The target is a MarR family transcriptional regulator from Thermotogota.

Target sequence: MKQPFERILREICFMVKVEGRKVLRDFGITPAQFDILQKIYFEGPKRPGELSVLLGVAKSTVTGLVKRLEADGYLTRTPDPADRRAYFLVITRKGEEVIEKVIERRENFIEKITSDLGKEKSSKILDYLKELKGVMERNFSKQ

Starting binder sequence: MIIEKLEKILELFRKNKGDSEEAYKKAKKLLREAKEVYFKNPGSYSLELLNIIYKMKYAIYFPIAYSKEIIERAEKIIKQ

Structure prediction before any mutation:
């Protein structure tokens, strides 16, 4: 066994992600579409070319995914003030609700887990997780 | 008025690095206002304001995405 911290952390993150994404079936959104929506939700308006680079997929693939998201009301396009041929994709309130439902499901899942663990253990784990996060952030920013 | 709120969020971000929740909540509220401004009056100023607030909100939630560029751009738009 080489690095149990890495394995346990990866497994915890995987379970949280899987749990939250179970609601995507209710919205009829594929994982690829969700990745687009999530990028815009957290990072703000994006051109299709930016999404292509960020997600590592062809721009034509992004355009196809965006057309469906736009048709279903999760995204809207708005003109680029600097270039009238270009546009930004902006998340709508309906699109925000998808992301927020995923977060809410993750939160509910974690609440059940922390309730099962008990208040004292949960509080200690949270404190250590905050400390771990702080150490990781300092090391990630340096390199 | 948006500018005043942005200035307060920037100050909170600097003071509360270890606890970002208050700053994040304020940034979320301000983002809704900035979207309304951009939607009604799309332009270079309103787009820049919108992008700054998104990036600040993201950096508060994910400090690993922090950038001095974000702070500098925010300070620039505050001054006009």
């Amino acid at each position: 066994m080489k690095q149990p911290f890495e394995r346990i952390l990866r497994e915890i993150c995987f379970m949280v992600k899987v749990e939250g994404r179970k609601v995507l079936r209710d919205f009829g959104i594929t994982p690829a579409q969700f990745d687009i929506l999530q990028k815009i939700y957290f990072e703000g308006p994006k051109r299709p070319g930016e999404l292509s680079v960020l997600l590592g997929v062809a721009k034509s693939t992004v355009t196809g995914l965006v057309k469906r998201l736009e048709a279903d009301g999760y995204l809207t396009r708005t003109p680029d003030p600097a270039d009238r041929r270009a546009y930004f994709l902006v998340i709508t309130r309906k699109g925000e609700e998808v992301i927020e439902k995923v977060i809410e499901r993750r939160e509910n899942f974690i609440e059940k887990i922390t309730s099962d663990l008990g208040k004292e253990k949960s509080s200690k784990i949270l404190d250590y997780l905050k400390e771990l996060k702080g150490v990781m952030e300092r090391n990630f920013s340096k390199q | 008025m948006i500018i005043e709120k942005l200035e307060k969020i920037l100050e909170l971000f600097r003071k509360n690095k270890g606890d970002s929740e208050e700053a994040y909540k304020k940034a979320k509220k301000l983002l809704r206002e900035a979207k309304e401004v951009y939607f009604k009056n799309p332009g270079s100023y309103s787009l820049e304001l919108l992008n700054i607030i998104y990036k600040m909100k993201y950096a508060i939630y994910f400090p690993i995405a922090y950038s001095k560029e974000i702070i500098e751009r925010a300070e620039k738009i505050i001054k006009q």

All structures and changes in binding described here are computational predictions, and none has been confirmed by measurement.

## Step 1: Leu50Tyr

Leu50Tyr, in the binder's third helix, is predicted to be harmful. Leucine rests against target Pro45, whereas the tyrosine variant yields no reliable model of the complex. The larger, more polar side chain may fit this spot poorly. The starting design remains the reference, against which the next mutation is judged.

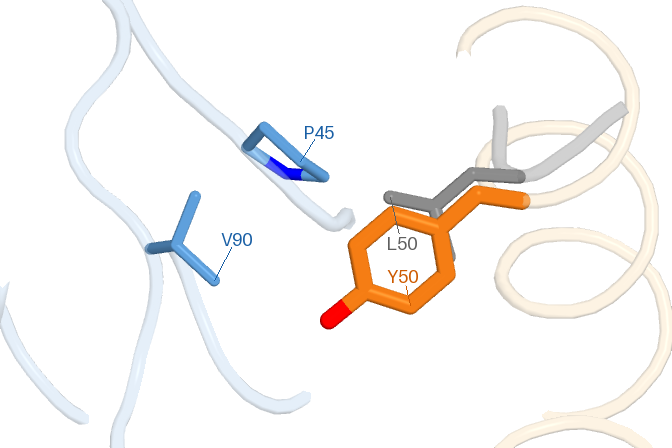
Leu50Tyr near target Pro45 and Val90, with the old side chain gray, the new one orange and target residues blue. These views use one predicted model apiece and draw its polar contacts as dashes; a bond that most other predictions lack is treated as absent in the text.

## Step 2: Lys79Arg

Lys79Arg leaves predicted affinity about where it was. Neither side chain at this fourth-helix position keeps in contact with the target, and the charge is conserved, so there is little to gain or lose. Lysine stays.

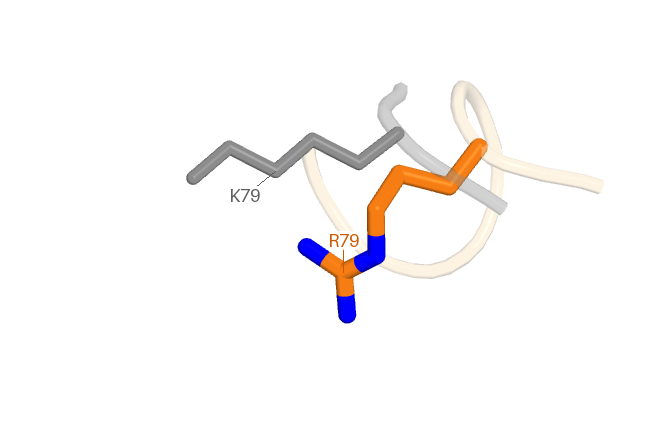
Lys79Arg, with no target residue close enough to draw.

## Step 3: Tyr54Asp

With Tyr54Asp, predicted affinity falls steeply. The tyrosine extends from the third helix across target Glu43, Gly44 and Pro45; with aspartate, the binder cannot be placed with confidence. A short acid probably fails to replace the ring's broad surface, and it may also repel target Glu43. The mutation is dropped.

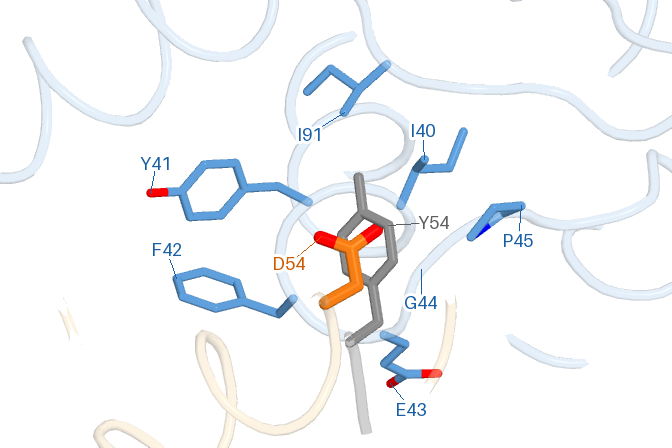
Tyr54Asp beside the target stretch from Ile40 to Pro45, and Ile91.

## Step 4: Phe62Tyr

Phe62Tyr is predicted to be harmless but no improvement. This loop position makes no lasting target contact with either ring, so the added hydroxyl finds no partner there. Elsewhere, binder Phe39 comes to lean on target Thr78, without evident benefit. The reference is unchanged.

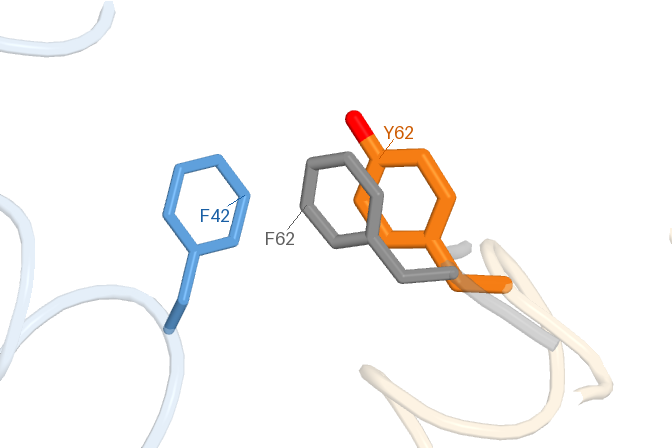
Phe62Tyr near target Phe42.

## Step 5: Lys35Arg

Lys35Arg, in the second helix, is predicted to boost binding. Like lysine, arginine forms a hydrogen bond to the backbone of target Ile91 and a salt bridge with target Glu96. Its broad guanidinium group may serve these partners with better geometry. Binder Phe39 also meets target Thr78, but that brought no gain in step 4. This variant becomes the reference.

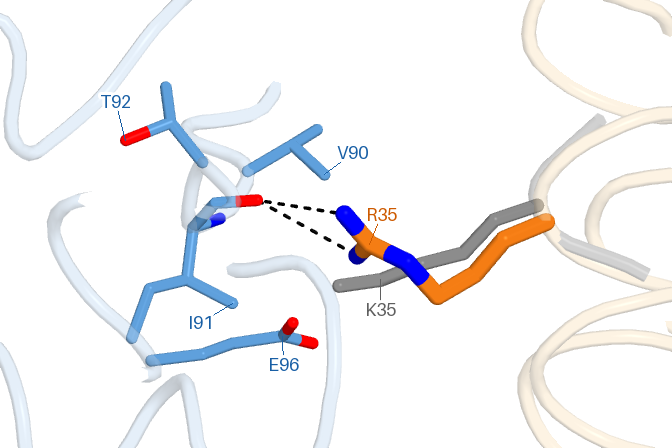
Lys35Arg with target Val90, Ile91, Thr92 and Glu96.

## Step 6: Gly43Ser

Predicted affinity rises with Gly43Ser. Both residues only graze target Pro81, so the contacts do not explain the gain. One possibility is that serine, being less flexible than glycine, steadies the loop leading into the third helix. Ser43 is carried forward.

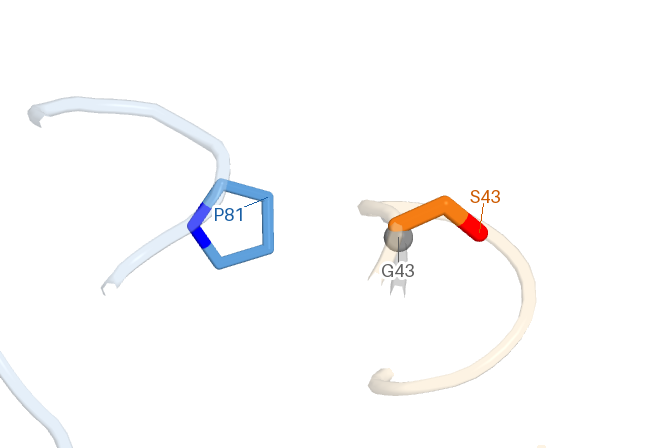
Gly43Ser near target Pro81.

## Step 7: Ile64Glu

Ile64Glu is predicted to diminish binding severely. The loop isoleucine lies against target Phe140, while glutamate merely brushes target Glu137 and Arg138. Trading a hydrophobic contact for a charge is the likely cost, and a new contact between binder Lys57 and target Tyr41 does not offset it. The reference keeps isoleucine.

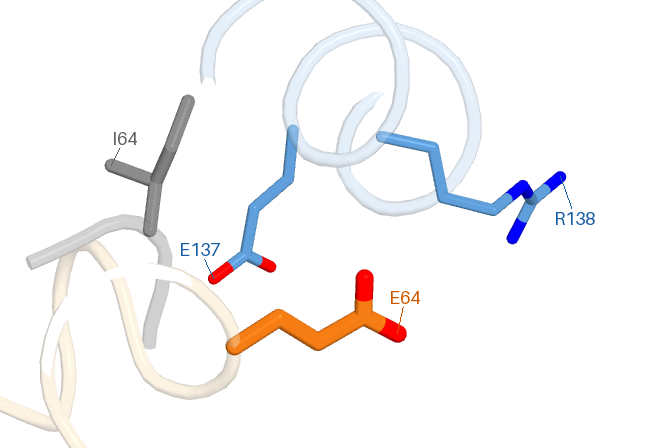
Ile64Glu near target Glu137 and Arg138, with the old binder superimposed on the new pose.

## Step 8: Arg35Ile

Predicted affinity drops sharply with Arg35Ile. The hydrogen bond to the backbone of target Ile91 disappears, and isoleucine hardly reaches target Glu96. Binder Tyr38 and Lys57 gain hydrogen bonds to the target backbone, but these do not compensate. Together with step 5, this suggests that position 35 needs a long, positively charged hydrogen-bond donor. Arginine is retained.

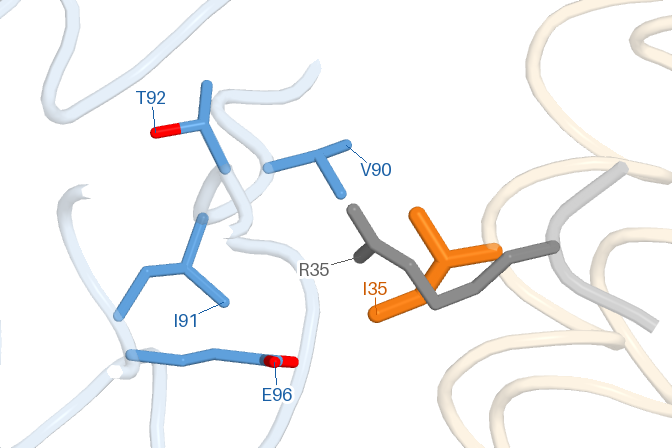
Arg35Ile with target Val90, Ile91, Thr92 and Glu96.

## Step 9: Tyr38Asp/Ile64Glu

Tyr38Asp/Ile64Glu is predicted to be very harmful. In the reference, Tyr38 in the second helix both presses against and hydrogen-bonds to target Thr78, and Ile64 contacts target Phe140. The variant has no dependable bound pose. Because Ile64Glu was already very damaging alone, the cost of losing Tyr38 cannot be judged. Both mutations are discarded.

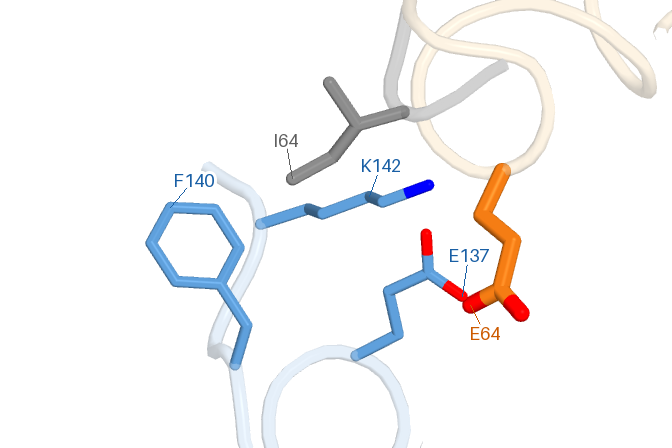
Ile64Glu near target Glu137, Phe140 and Lys142, with the variant superimposed on the earlier design's pose.

## Step 10: Phe39Leu/Ser44Glu

Phe39Leu/Ser44Glu is predicted to be helpful. In the second helix, phenylalanine spans target Thr76, Thr78 and Val90, while leucine keeps only Val90. At the start of the third helix, serine skims target Pro81, and glutamate skims Pro81 and Ala82.

Nearby, binder Arg35 settles against target Val90, and binder Pro42 against target Thr78 and Pro79. A potentially repulsive approach of binder Lys55 to target Lys46 also disappears. The smaller leucine may let its neighbors sit closer, but neither mutation can be credited alone. Both enter the reference.

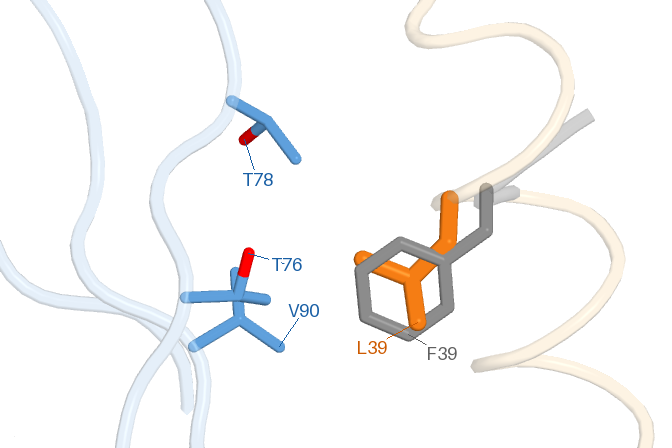
Phe39Leu with target Thr76, Thr78 and Val90.

## Step 11: Lys57Ala/Ser67Asp

Predicted affinity rises with Lys57Ala/Ser67Asp. Lys57 in the third helix lightly touches target Tyr41, and Ser67 in a loop lightly touches target Lys142; neither replacement holds a target contact. However, binder Tyr24 now hydrogen-bonds to target Tyr41, while binder Glu21 moves near the like-charged target Glu107.

Removing lysine may open access to that target tyrosine, or aspartate may favor the target's lysine from a distance. The effects cannot be separated, and the pair is kept in the new reference.

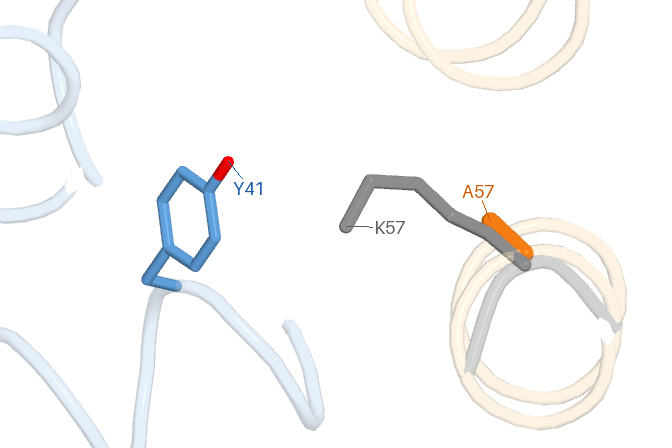
Lys57Ala beside target Tyr41.

## Step 12: Arg32Lys/Tyr58Phe

Arg32Lys/Tyr58Phe is predicted to diminish binding. From the second helix, Arg32 forms salt bridges with target Glu96 and Glu100 and lies against target Arg93. Lysine loses these contacts yet stays near Arg93's positive charge. In the third helix, Phe58 preserves tyrosine's contact with target Phe42 and adds Glu43.

The lost salt bridges are the likelier cause, though binder Tyr24 also loses its hydrogen bond and neither mutation is tested alone. The reference stands.

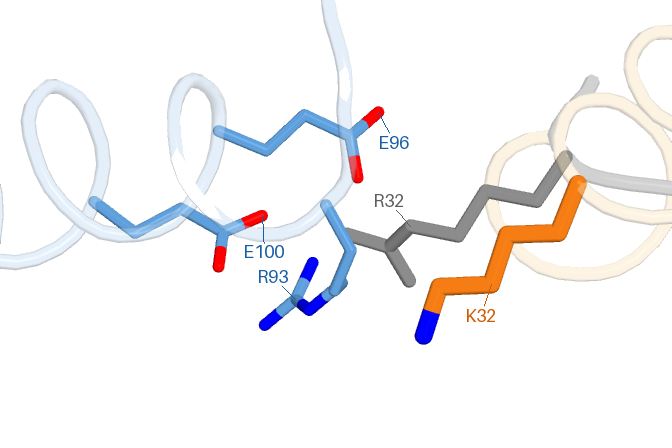
Arg32Lys with target Arg93, Glu96 and Glu100.

## Step 13: Tyr24Trp/Tyr66Trp

With Tyr24Trp/Tyr66Trp, predicted affinity falls. In the second helix, Trp24 only grazes target Tyr41, where tyrosine made a hydrogen bond. In the loop, Trp66 loses the backbone hydrogen bond to target Lys142. The bulkier rings offer no substantial contact in return, and either change could be responsible. Both tyrosines stay.

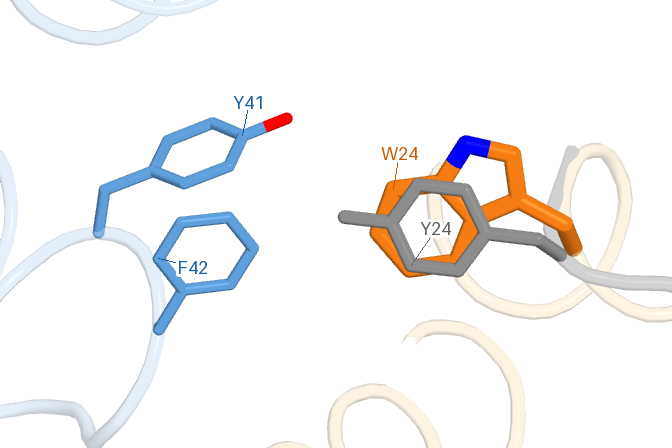
Tyr24Trp near target Tyr41 and Phe42.

## Step 14: Glu44Gln/Leu50Phe

Glu44Gln/Leu50Phe is predicted to be strongly harmful. Position 44 touches target Pro81 before and after, and position 50 likewise stays on target Pro45, so the contacts leave the loss unexplained. Step 1 hints that an aromatic ring suits position 50 poorly, although removing the charge at 44 may also matter. Neither mutation is adopted.

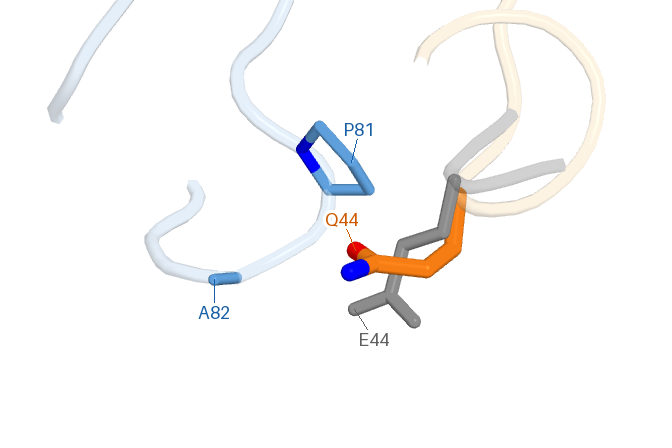
Glu44Gln near target Pro81 and Ala82.

## Step 15: Tyr24Gln/Pro63Ala

Predicted affinity declines with Tyr24Gln/Pro63Ala. Glutamine fails to keep the hydrogen bond to target Tyr41. In the loop, proline brushes target Lys133, and alanine brushes Lys133 and Glu137. Binder Tyr66 also loses its backbone hydrogen bond to target Lys142, perhaps because the loop loosens without proline. Added contacts from binder Arg35 do not rescue the pair, and the reference is unchanged.

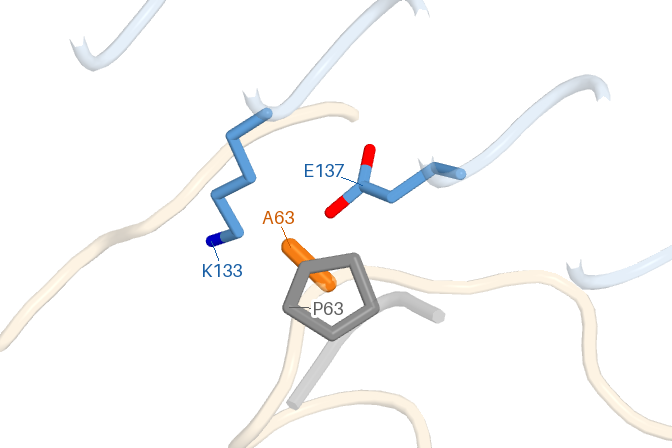
Pro63Ala near target Lys133 and Glu137.

## Step 16: Glu44Asp/Leu47Ala

Glu44Asp/Leu47Ala is predicted to diminish binding greatly. Leu47, in the third helix, nestles against target Pro45 and Phe88, which alanine is too short to reach. Aspartate keeps glutamate's charge but loosens the contact with target Pro81. Lost hydrophobic packing is a plausible cause, though the mutations are not separated and binder Tyr24's hydrogen bond goes too. The pair is set aside.

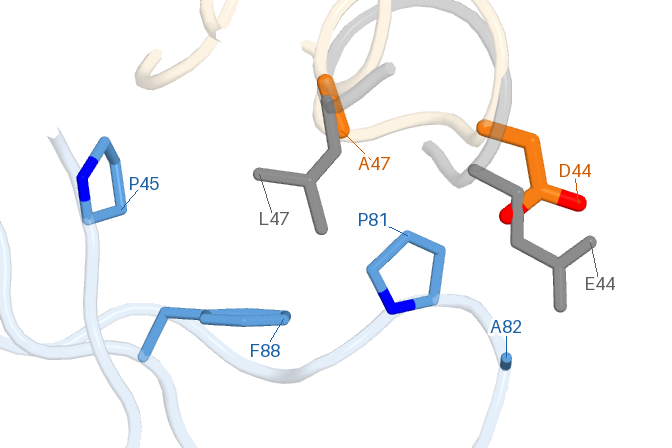
Glu44Asp/Leu47Ala with target Pro45, Pro81, Ala82 and Phe88.

## Step 17: Arg32Lys/Tyr66Asn

Arg32Lys/Tyr66Asn brings a large fall in predicted affinity. Lysine again fails to maintain the salt bridges with target Glu96 and Glu100, and Asn66 loses the backbone hydrogen bond to target Lys142. Binder Ile64 also leaves target Phe140, and binder Tyr24 loses its bond to target Tyr41. Disruption of the loop may explain why this pair fares worse than that of step 12. The reference holds.

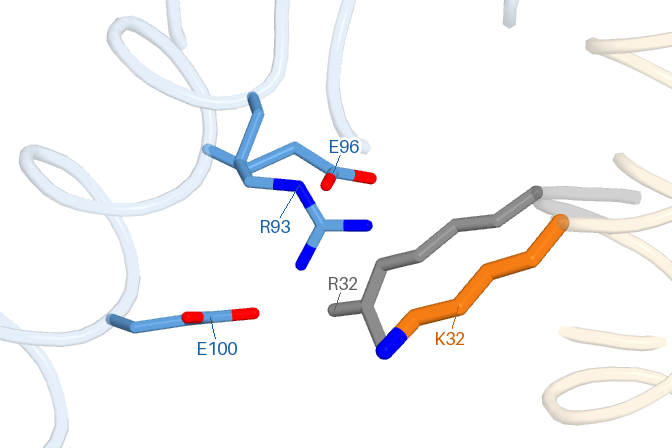
Arg32Lys with target Arg93, Glu96 and Glu100.

## Step 18: Pro42Val

Pro42Val is predicted to be harmless, with no clear gain. Valine takes over proline's contact with target Thr78, although binder Leu39 slips away from target Val90. Either compact nonpolar residue seems adequate in this loop. Proline is kept.

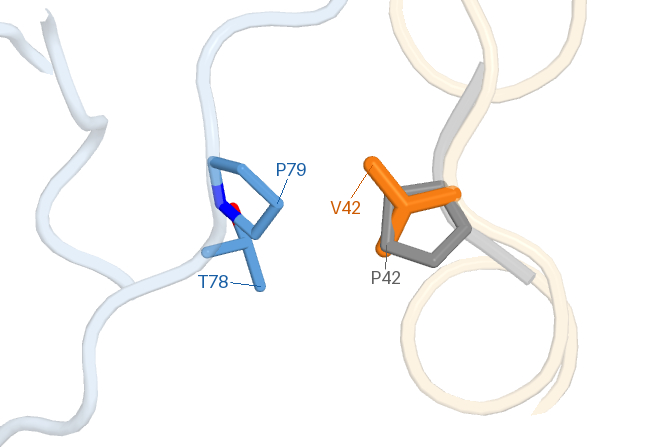
Pro42Val near target Thr78 and Pro79.

## Step 19: Ala65Asp

Predicted affinity hardly moves with Ala65Asp. Where the loop alanine just touches target Lys142, aspartate forms a salt bridge with it. Binder Tyr66, however, loses its backbone hydrogen bond to the same lysine, so the two effects may cancel. The mutation is not carried forward.

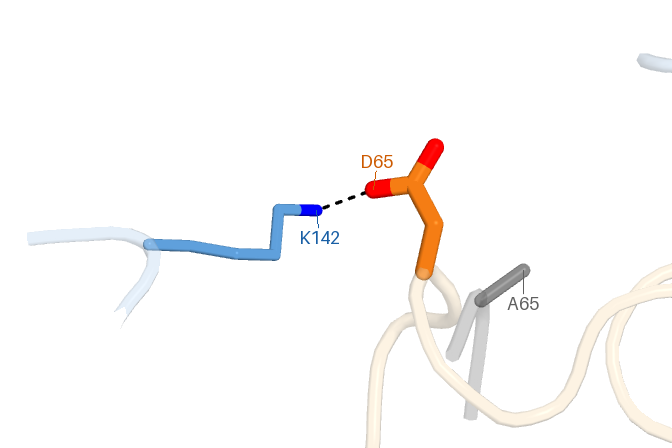
Ala65Asp beside target Lys142.

## What this target wants from a binder

The best design is the reference from step 11, carrying Lys35Arg/Phe39Leu/Gly43Ser/Ser44Glu/Lys57Ala/Ser67Asp. It is predicted to bind far better than the starting design, and its interface is modelled with confidence.

Final binder sequence: MIIEKLEKILELFRKNKGDSEEAYKKAKKLLREAREVYLKNPSEYSLELLNIIYKMAYAIYFPIAYDKEIIERAEKIIKQ

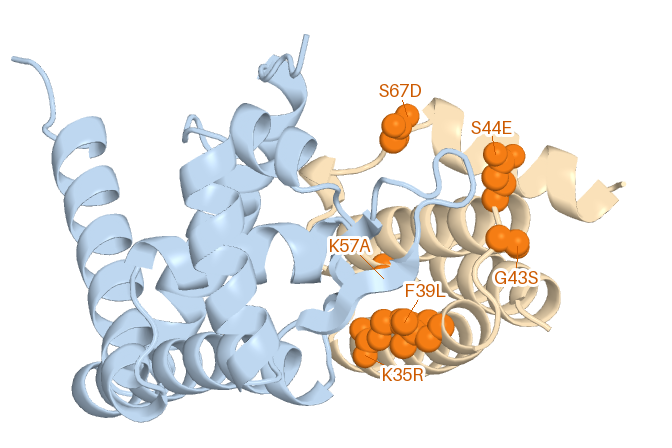
The final complex, with the target pale blue, the binder pale orange and side chains that differ from the start shown as orange spheres.

Along the binder's second helix, the predictions favor long, positive side chains facing target Glu96 and Glu100. Arginine at 35 outperforms both lysine and isoleucine, and arginine at 32 is supported by paired mutations. Binder Lys28, never varied, also bridges to target Glu96. Binder Tyr24 and Tyr38 supply hydrogen bonds to target Tyr41 and Thr78, though their individual worth is not isolated.

Along the third helix, the predictions favor close packing over target Phe42 through Pro45 and Phe88, using leucines at binder positions 47 and 50 and tyrosine at 54. Binder Tyr58 and Tyr61 rest against target Phe42. In the following loop, the preference is for a hydrophobic residue at 64 against target Phe140, with Tyr66 retained near target Lys142. Ser43 is favored over glycine, and the pairs Leu39/Glu44 and Ala57/Asp67 are best kept together.

The predictions argue against acids at binder positions 54 and 64, a short nonpolar residue at 35, aromatic rings at 50 and, less certainly, shrinking 47. Conservative swaps at 42, 62 and 79 offer little, and even a new salt bridge at 65 brings no predicted gain when a neighboring hydrogen bond is lost with it.